A site that mixes arginines with leucines, prolines and a tyrosine poses a double problem: a binder has to cover nonpolar surface while accommodating charges that are costly to take out of water. Here such a site lay across the helices and loops of a contact-dependent growth inhibition system immunity protein from Actinomycetes, and the binder was a 118-residue nanobody (VHH). All structures and binding effects are computed estimates that experiments would have to confirm.

Target sequence: MTAAPDPRRSVEQLTRSHWPDPPPGATRLVTVAHALRRRPVGELTVEQLRLLIGQRIDLPHLLPLALRVLRADPLAEGDLYPGDLLAAVLRCTAEDWSGCPGAEAEVRELARTSGIRP

Starting nanobody: QVQLVESGGGLVQAGGSLRLSCAASGSTISGFPMGWYRQAPGKQRDFLAVIVTGGFTIYADSVKGRFTISRDNAKNTAYLQMNSLKVEDTAVYYCAAINTADGDKQYWGQGTQVTVSS

Structure prediction before any mutation:
């Protein structure tokens, strides 16, 4: 059994992938995503998880964190609408799930039991 | 840019029904979460329903079972079917589209008044 990731580490540290600073004139989304990659993952809010997952950033580390949130509250709300985190996770493709065995099945079950219909 | 125009509001007796429409132009809505909100005088805007990519729907508890959100991508239009209306449903109703591909930019209609009389 492997130890859980240190929640004090950032996406940048966990992936060993350093992004250069955003260029001048970068959109708000790009600027925020760069900043959030340096934030400890244990400090990410529901909205910050929704944003990063929506941009397909570091899904192997962030999908497990999102699943923990969704197990407690499948309708957890970021800034957009109730369930917007779950909606962002449900948009993941087969390639996105490949680093997270069993995650797709769990997410689909959470959606089903929360009354969200296809 | 997306422009949204709500229609179908009006005066209705309690227990009655209305169907609101939200016609979109400037871009197709098939890739966007589409939502309905309402705002009574002096209150904050309340979430009612959202339909996301893939067709999943989420409702506020206050309207679940009475309201149905849908979309017709061929007509580039979202709908809110409102049944069993109550005086408490009196508000201005707003349609929203959320472009998750463009910084989660939100587009709002002008609103349509719904007045439920006892």
């Amino acid at each position: 059994m492997t130890a859980a990731p240190d929640p004090r580490r950032s996406v940048e540290q966990l992936t060993r992938s350093h992004w250069p600073d955003p260029p001048p004139g970068a959109t708000r989304l790009v600027t925020v995503a760069h900043a959030l990659r340096r934030r400890p993952v244990g400090e990410l809010t529901v909205e910050q998880l929704r944003l990063l997952i929506g941009q397909r950033i570091d899904l192997p580390h962030l999908l497990p964190l999102a699943l923990r949130v969704l197990r407690a509250d499948p309708l957890a709300e970021g800034d957009l609408y109730p369930g917007d985190l779950l909606a962002a996770v449900l948009r993941c493709t087969a390639e996105d799930w490949s680093g997270c065995p069993g995650a797709e099945a769990e997410v689909r079950e959470l959606a089903r039991t929360s009354g969200i219909r296809p | 840019q997306v422009q949204l125009v709500e229609s179908g509001g009006g005066l209705v007796q309690a227990g009655g029904s209305l169907r609101l429409s939200c016609a979109a132009s400037g871009s197709t809505i098939s890739g966007f979460p589409m939502g309905w909100y309402r705002q009574a005088p002096g209150k904050q805007r309340d979430f009612l329903a959202v339909i996301v990519t893939g067709g999943f729907t989420i409702y506020a508890d206050s309207v679940k079972g009475r309201f149905t959100i849908s979309r017709d991508n061929a007509k580039n239009t979202a709908y809110l079917q409102m049944n069993s209306l109550k005086v408490e449903d009196t508000a201005v109703y707003y349609c929203a589209a959320i472009n998750t591909a463009d910084g989660d930019k939100q587009y709002w209609g002008q609103g349509t008044q719904v007045t439920v009389s006892s």

The starting design, which could not be placed reliably on the target, served as the current lead until a variant improved on it.

## Variant 1: p.Pro33His

The edit p.Pro33His, in CDR1, was predicted to destabilize binding. It replaced a compact, rigid ring with a larger, polar imidazole. Neither design had a dependable pose, so contacts could not explain the loss.

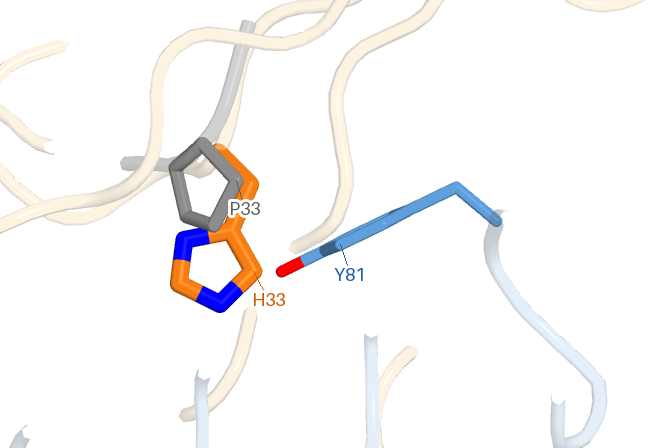
The p.Pro33His edit is shown with target Tyr81, with the old side chain gray, the new one orange and target residues blue. These views use one predicted model apiece and draw its polar contacts as dashes; the text follows the consensus of the predictions, so the two can differ.

## Variant 2: p.Val52Ile

With p.Val52Ile in CDR2, the binder was expected to grip the target about the same. This variant did have a credible pose, in which Ile52 rested against target Tyr81 and Ala87. The extra carbon seemed tolerated without benefit, and Val52 stayed.

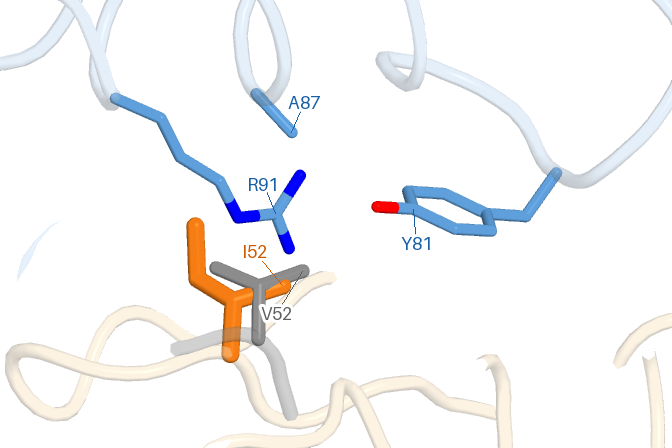
The p.Val52Ile edit is shown with target Tyr81, Ala87 and Arg91.

## Variant 3: p.Ile58Leu

The modelled interaction of the p.Ile58Leu variant lost strength against the current lead. No reliable contacts were available for this CDR2 position. Because the two residues differ in branching rather than size, shape may have mattered.

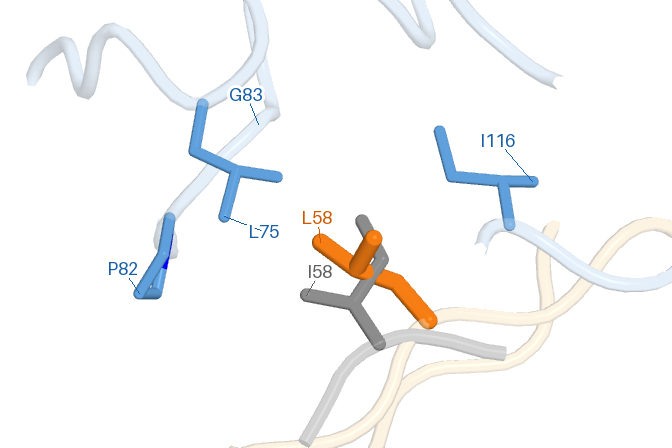
The p.Ile58Leu edit is shown with target Leu75, Pro82, Gly83 and Ile116.

## Variant 4: p.Phe56Arg

Once p.Phe56Arg was made, the binder was predicted to bind worse. A flexible cation replaced an aromatic ring in CDR2. Lost hydrophobic surface was a plausible cause, although both poses were uncertain.

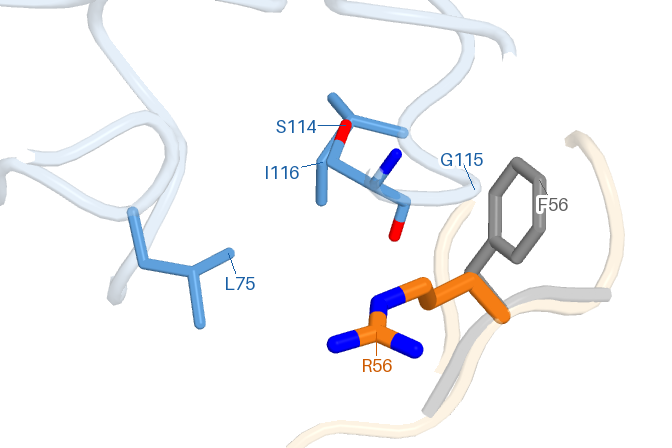
The p.Phe56Arg edit is shown with target Leu75, Ser114, Gly115 and Ile116, with the old binder overlaid on the new pose.

## Variant 5: p.Phe56Asp

For p.Phe56Asp, the computed verdict was destabilized binding, again without a trustworthy pose. Both signs of charge had now fared poorly here, suggesting that the trouble lay in giving up a large nonpolar side chain.

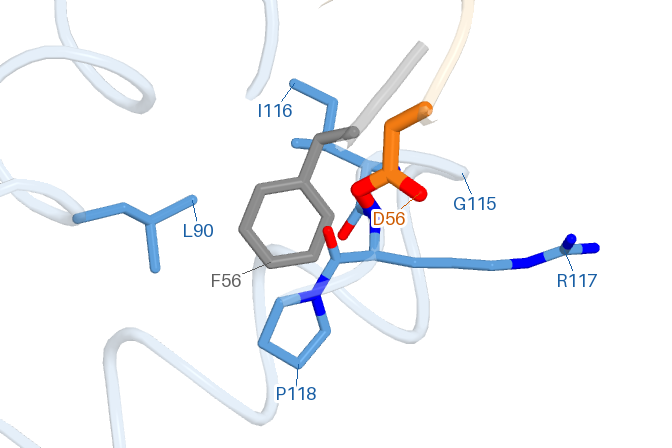
The p.Phe56Asp edit is shown with target Leu90, Ile116, Arg117 and Pro118.

## Variant 6: p.Thr100Asn

With p.Thr100Asn in CDR3, the predicted grip was about the same. One small polar side chain replaced another, and the placement remained unresolved. The current lead kept Thr100.

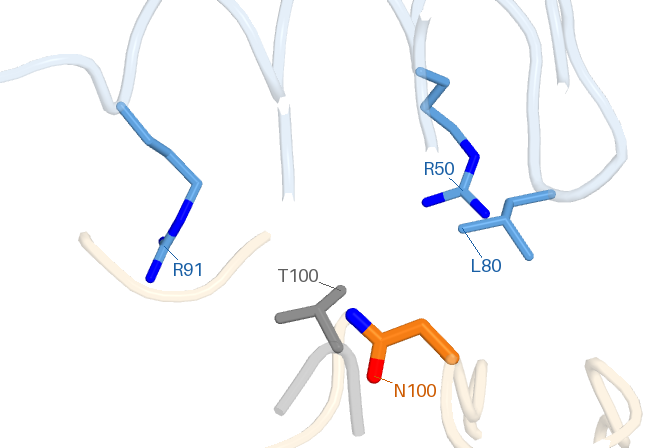
The p.Thr100Asn edit is shown with target Arg50, Leu80 and Arg91.

## Variant 7: p.Val50Thr

The p.Val50Thr variant made a weaker computed interaction than the current lead. This CDR2 edit preserved shape but exchanged a methyl for a hydroxyl. Burying an unpaired hydroxyl is costly, though no firm pose could confirm that explanation.

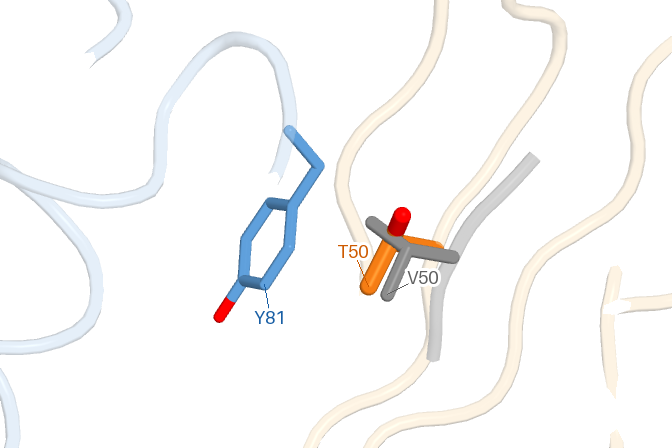
The p.Val50Thr edit is shown with target Tyr81.

## Variant 8: p.Ile58Lys

After p.Ile58Lys, the binder was expected to bind worse. Contacts were again undefined. Together with the leucine result, this suggested that the position preferred a side chain that was both nonpolar and beta-branched.

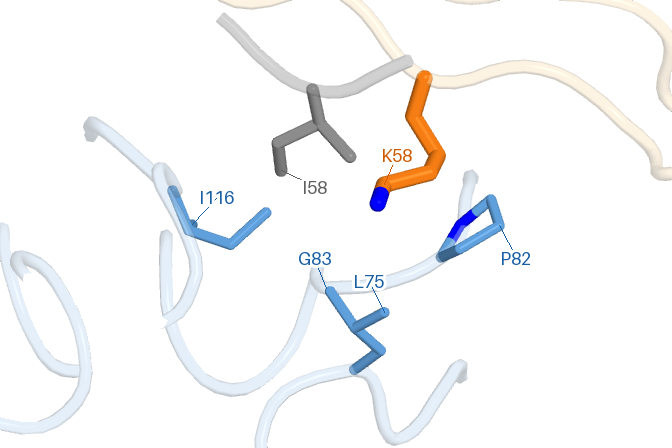
The p.Ile58Lys edit is shown with target Leu75, Pro82, Gly83 and Ile116.

## Variant 9: p.Thr57Leu

The edit p.Thr57Leu was computed to be neutral for binding and was not retained. Neither pose was reliable, but tolerance of a larger, greasier residue hinted that this CDR2 side chain contributed little.

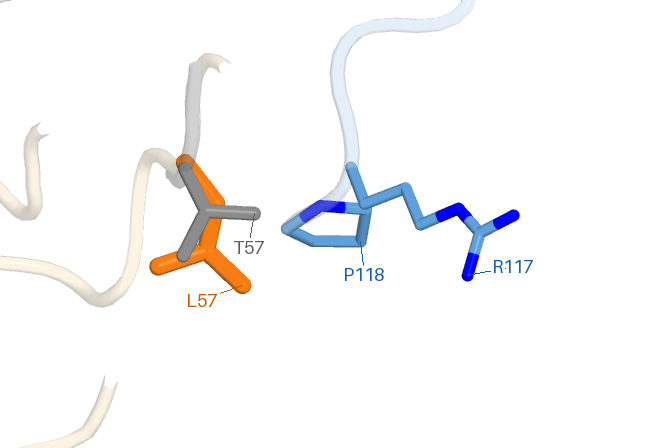
The p.Thr57Leu edit is shown with target Arg117 and Pro118.

## Variant 10: p.Val52Ala

With p.Val52Ala, the binder was predicted to grip less well. The variant could not be placed with confidence. Since isoleucine here had reached target Tyr81 and Ala87, alanine was perhaps too short to pack usefully.

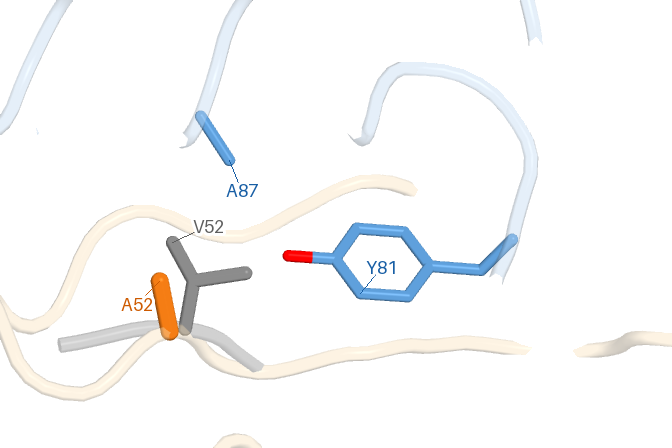
The p.Val52Ala edit is shown with target Tyr81 and Ala87.

## Variant 11: p.Thr100Trp

The interaction modelled for p.Thr100Trp lost strength against the current lead. Asparagine had been tolerated here, so the bulky indole may have been hard to fit, but there were no dependable contacts to check.

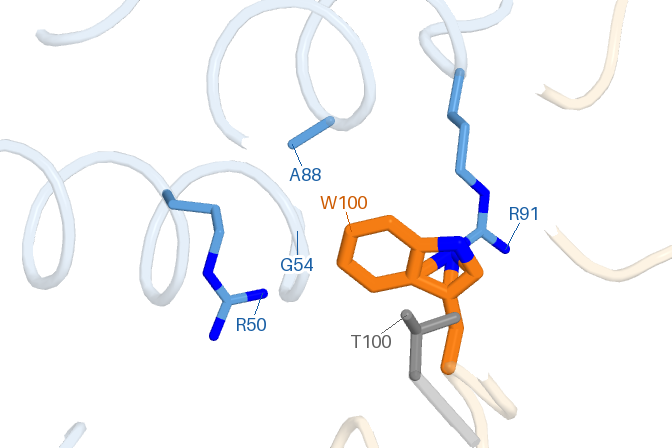
The p.Thr100Trp edit is shown with target Arg50, Gly54, Ala88 and Arg91.

## Variant 12: p.Ala101Leu

Once p.Ala101Leu was made in CDR3, the binder was predicted to bind better, and it became the current lead. An uncertain placement gave way to a defined one, with Leu101 just grazing target Leu29 and Gln55. The longer hydrophobic side chain may have helped seat the loop, although such light contact did not fully explain the gain.

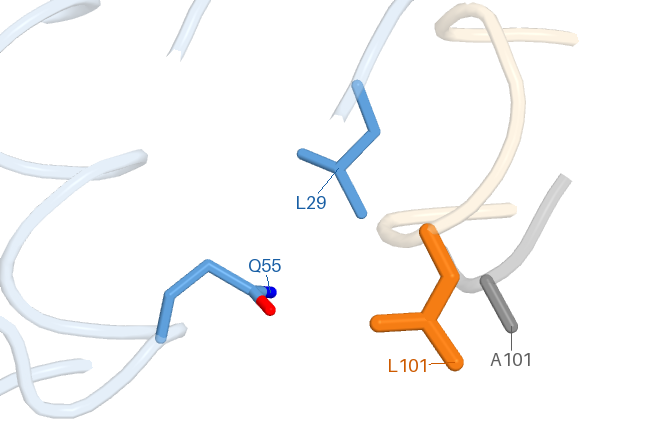
The p.Ala101Leu edit is shown with target Leu29 and Gln55, with the old binder overlaid on the new pose.

## Variant 13: p.Thr53Ser

For p.Thr53Ser in CDR2, the predicted verdict was destabilized binding. Thr53 had only brushed target Arg91, yet without its methyl group the pose became uncertain. So faint a contact explained little, and the branched side chain may instead have supported the loop's shape.

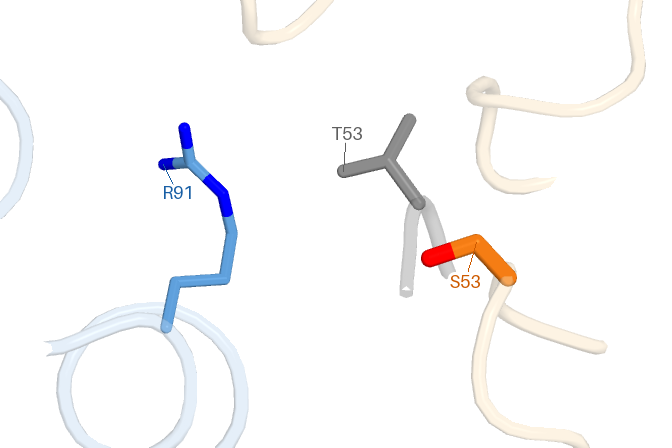
The p.Thr53Ser edit is shown with target Arg91.

## Variant 14: p.Thr53Gly

With p.Thr53Gly, the computed grip weakened. The side chain that had skimmed target Arg91 was gone, as was a reliable pose. Glycine, like serine, allows more backbone freedom than threonine, consistent with a structural role for Thr53.

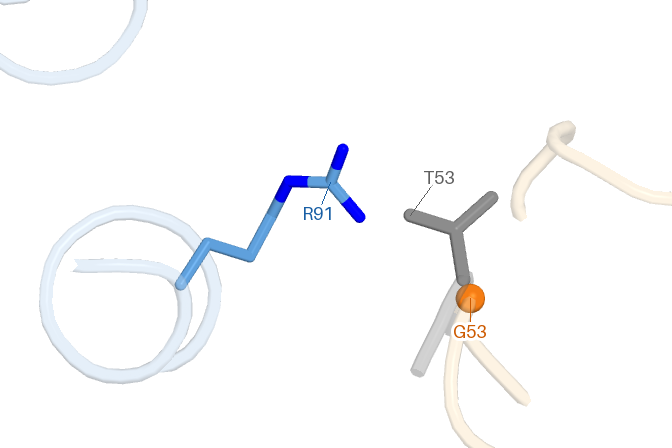
The p.Thr53Gly edit is shown with target Arg91.

## Variant 15: p.Pro33Asp

The predicted interaction of the p.Pro33Asp variant gained strength over the current lead, and the edit was carried forward. Pro33 had made only glancing contact with target Tyr81. Asp33 lay against that tyrosine, hydrogen-bonded to it and formed a salt bridge with target Arg91.

A short carboxylate suits a site where a phenol donor and a guanidinium are both within reach. Histidine offers no negative charge, which may be why it had fared differently, albeit in an earlier background.

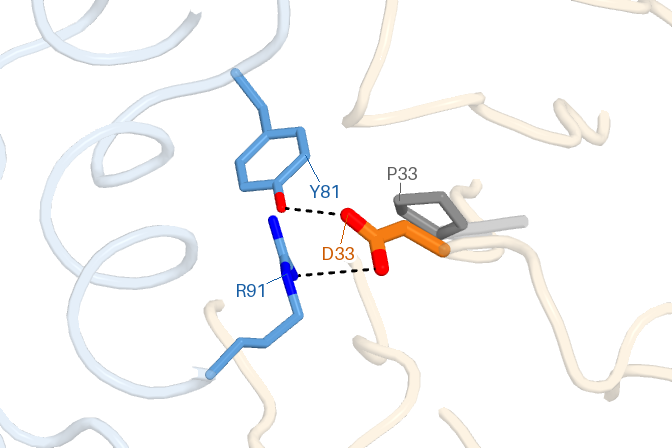
The p.Pro33Asp edit is shown with target Tyr81 and Arg91.

## Variant 16: p.Thr100Pro

After p.Thr100Pro, the binder was expected to bind far better, and it became the current lead. Thr100 had packed against target Arg91 and hydrogen-bonded to it. Pro100 kept the packing, gave up that bond and made a backbone hydrogen bond to target Arg50. The backbone of binder Leu101 also gained a hydrogen bond to target Gln55, while binder Ile98 lost contact with target Tyr81.

Proline restricts backbone rotation, so it probably held CDR3 in a shape that presented its main chain to these polar partners. Neither asparagine nor tryptophan would have imposed that constraint.

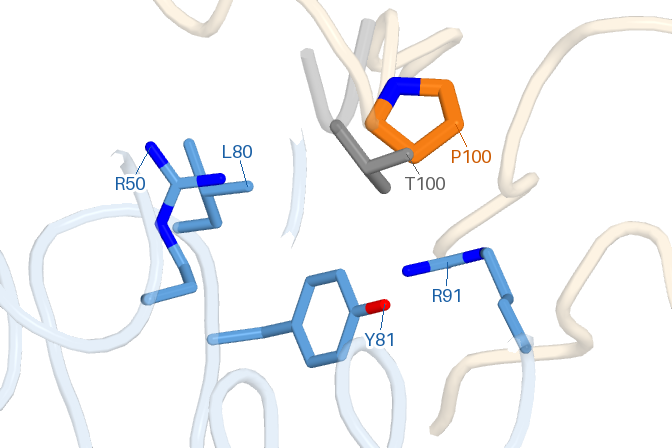
The p.Thr100Pro edit is shown with target Arg50, Leu80, Tyr81 and Arg91.

## Variant 17: p.Asp102Gly

The CDR3 edit p.Asp102Gly was computed to destabilize binding. Asp102 had leaned on target Leu29, whereas Gly102 scarcely reached target Arg50 and Leu80. Binder Pro100 lost its packing against target Arg91, and binder Leu101 lost its backbone bond to target Gln55. Renewed contact between binder Ile98 and target Tyr81 did not compensate. Glycine's flexibility likely let the loop slip from its favorable arrangement.

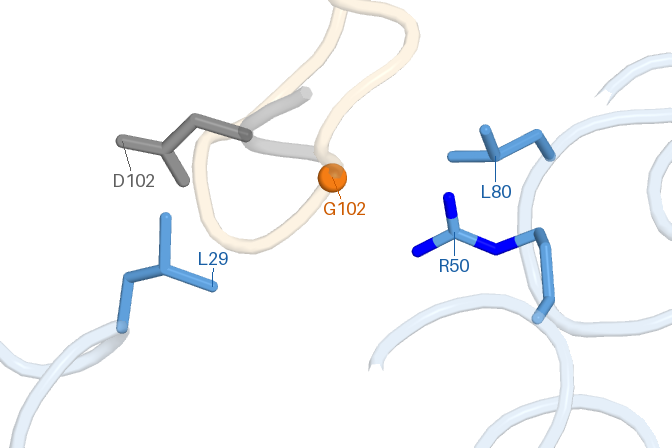
The p.Asp102Gly edit is shown with target Leu29, Arg50 and Leu80.

## Variant 18: p.Phe56Trp

With p.Phe56Trp, the binder was predicted to grip about the same, so Phe56 stayed. Phenylalanine had nestled against target Leu90, Ile116 and Pro118, and tryptophan kept those partners while adding target Ala111 and Arg117. Set beside the charged substitutions, this suggested that either aromatic ring satisfied the hydrophobic patch and that wider coverage brought no net benefit.

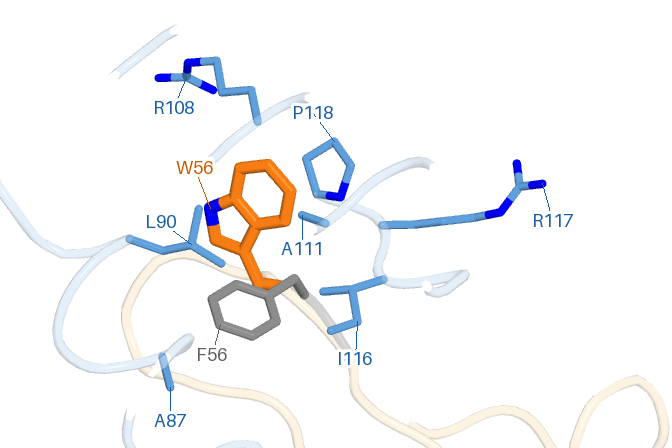
The p.Phe56Trp edit is shown with target Leu90, Ala111, Ile116, Arg117 and Pro118.

## What the target asked of a binder

The best design was p.Pro33Asp/p.Thr100Pro/p.Ala101Leu, which had a confidently modelled interface and was predicted to bind far better than the start.

Final nanobody: QVQLVESGGGLVQAGGSLRLSCAASGSTISGFDMGWYRQAPGKQRDFLAVIVTGGFTIYADSVKGRFTISRDNAKNTAYLQMNSLKVEDTAVYYCAAINPLDGDKQYWGQGTQVTVSS

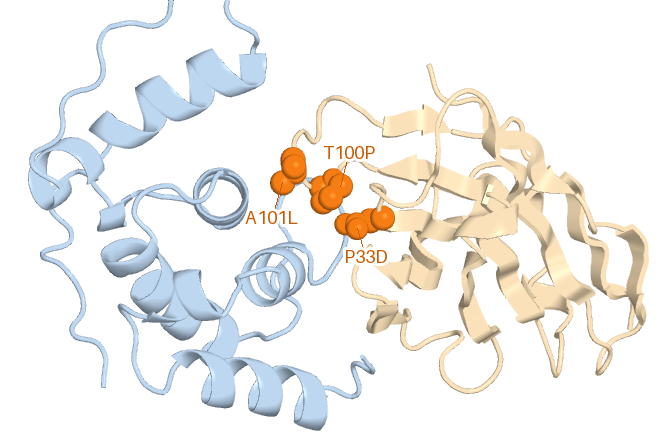
The final complex is shown with the target pale blue, the binder pale orange and the side chains of p.Pro33Asp/p.Thr100Pro/p.Ala101Leu as orange spheres.

For the polar part of the site, the predictions favored a short acid at binder position 33, serving both target Tyr81 and Arg91. In CDR3 they favored Pro100 and Leu101, whose backbones bonded to target Arg50 and Gln55, followed by Asp102 against target Leu29.

For the nonpolar part, they favored beta-branched hydrophobic residues at binder positions 50 and 52, against target Tyr81, and at position 58, against target Gly83 and Ile116. Binder position 56 did best with an aromatic ring over target Leu90, Ile116 and Pro118. Binder Thr57 paired with target Arg117 backbone to backbone, which may explain its tolerance of leucine.

Other modelled contacts were never tested by an edit. Binder framework Tyr37 hydrogen-bonded to the backbone of target Leu80, and framework Phe47 covered target Tyr81 and Pro82. In CDR3, Ile98 met target Leu80, and Asp104 formed a salt bridge with target Arg28.

On the binder, the predictions disfavored charge at 56 or 58, leucine at 58, a hydroxyl at 50, smaller residues at 52 or 53, histidine at 33, tryptophan at 100 and glycine at 102. Overall, they favored an intact hydrophobic CDR2 face, an acid directed at target Arg91 and a constrained CDR3.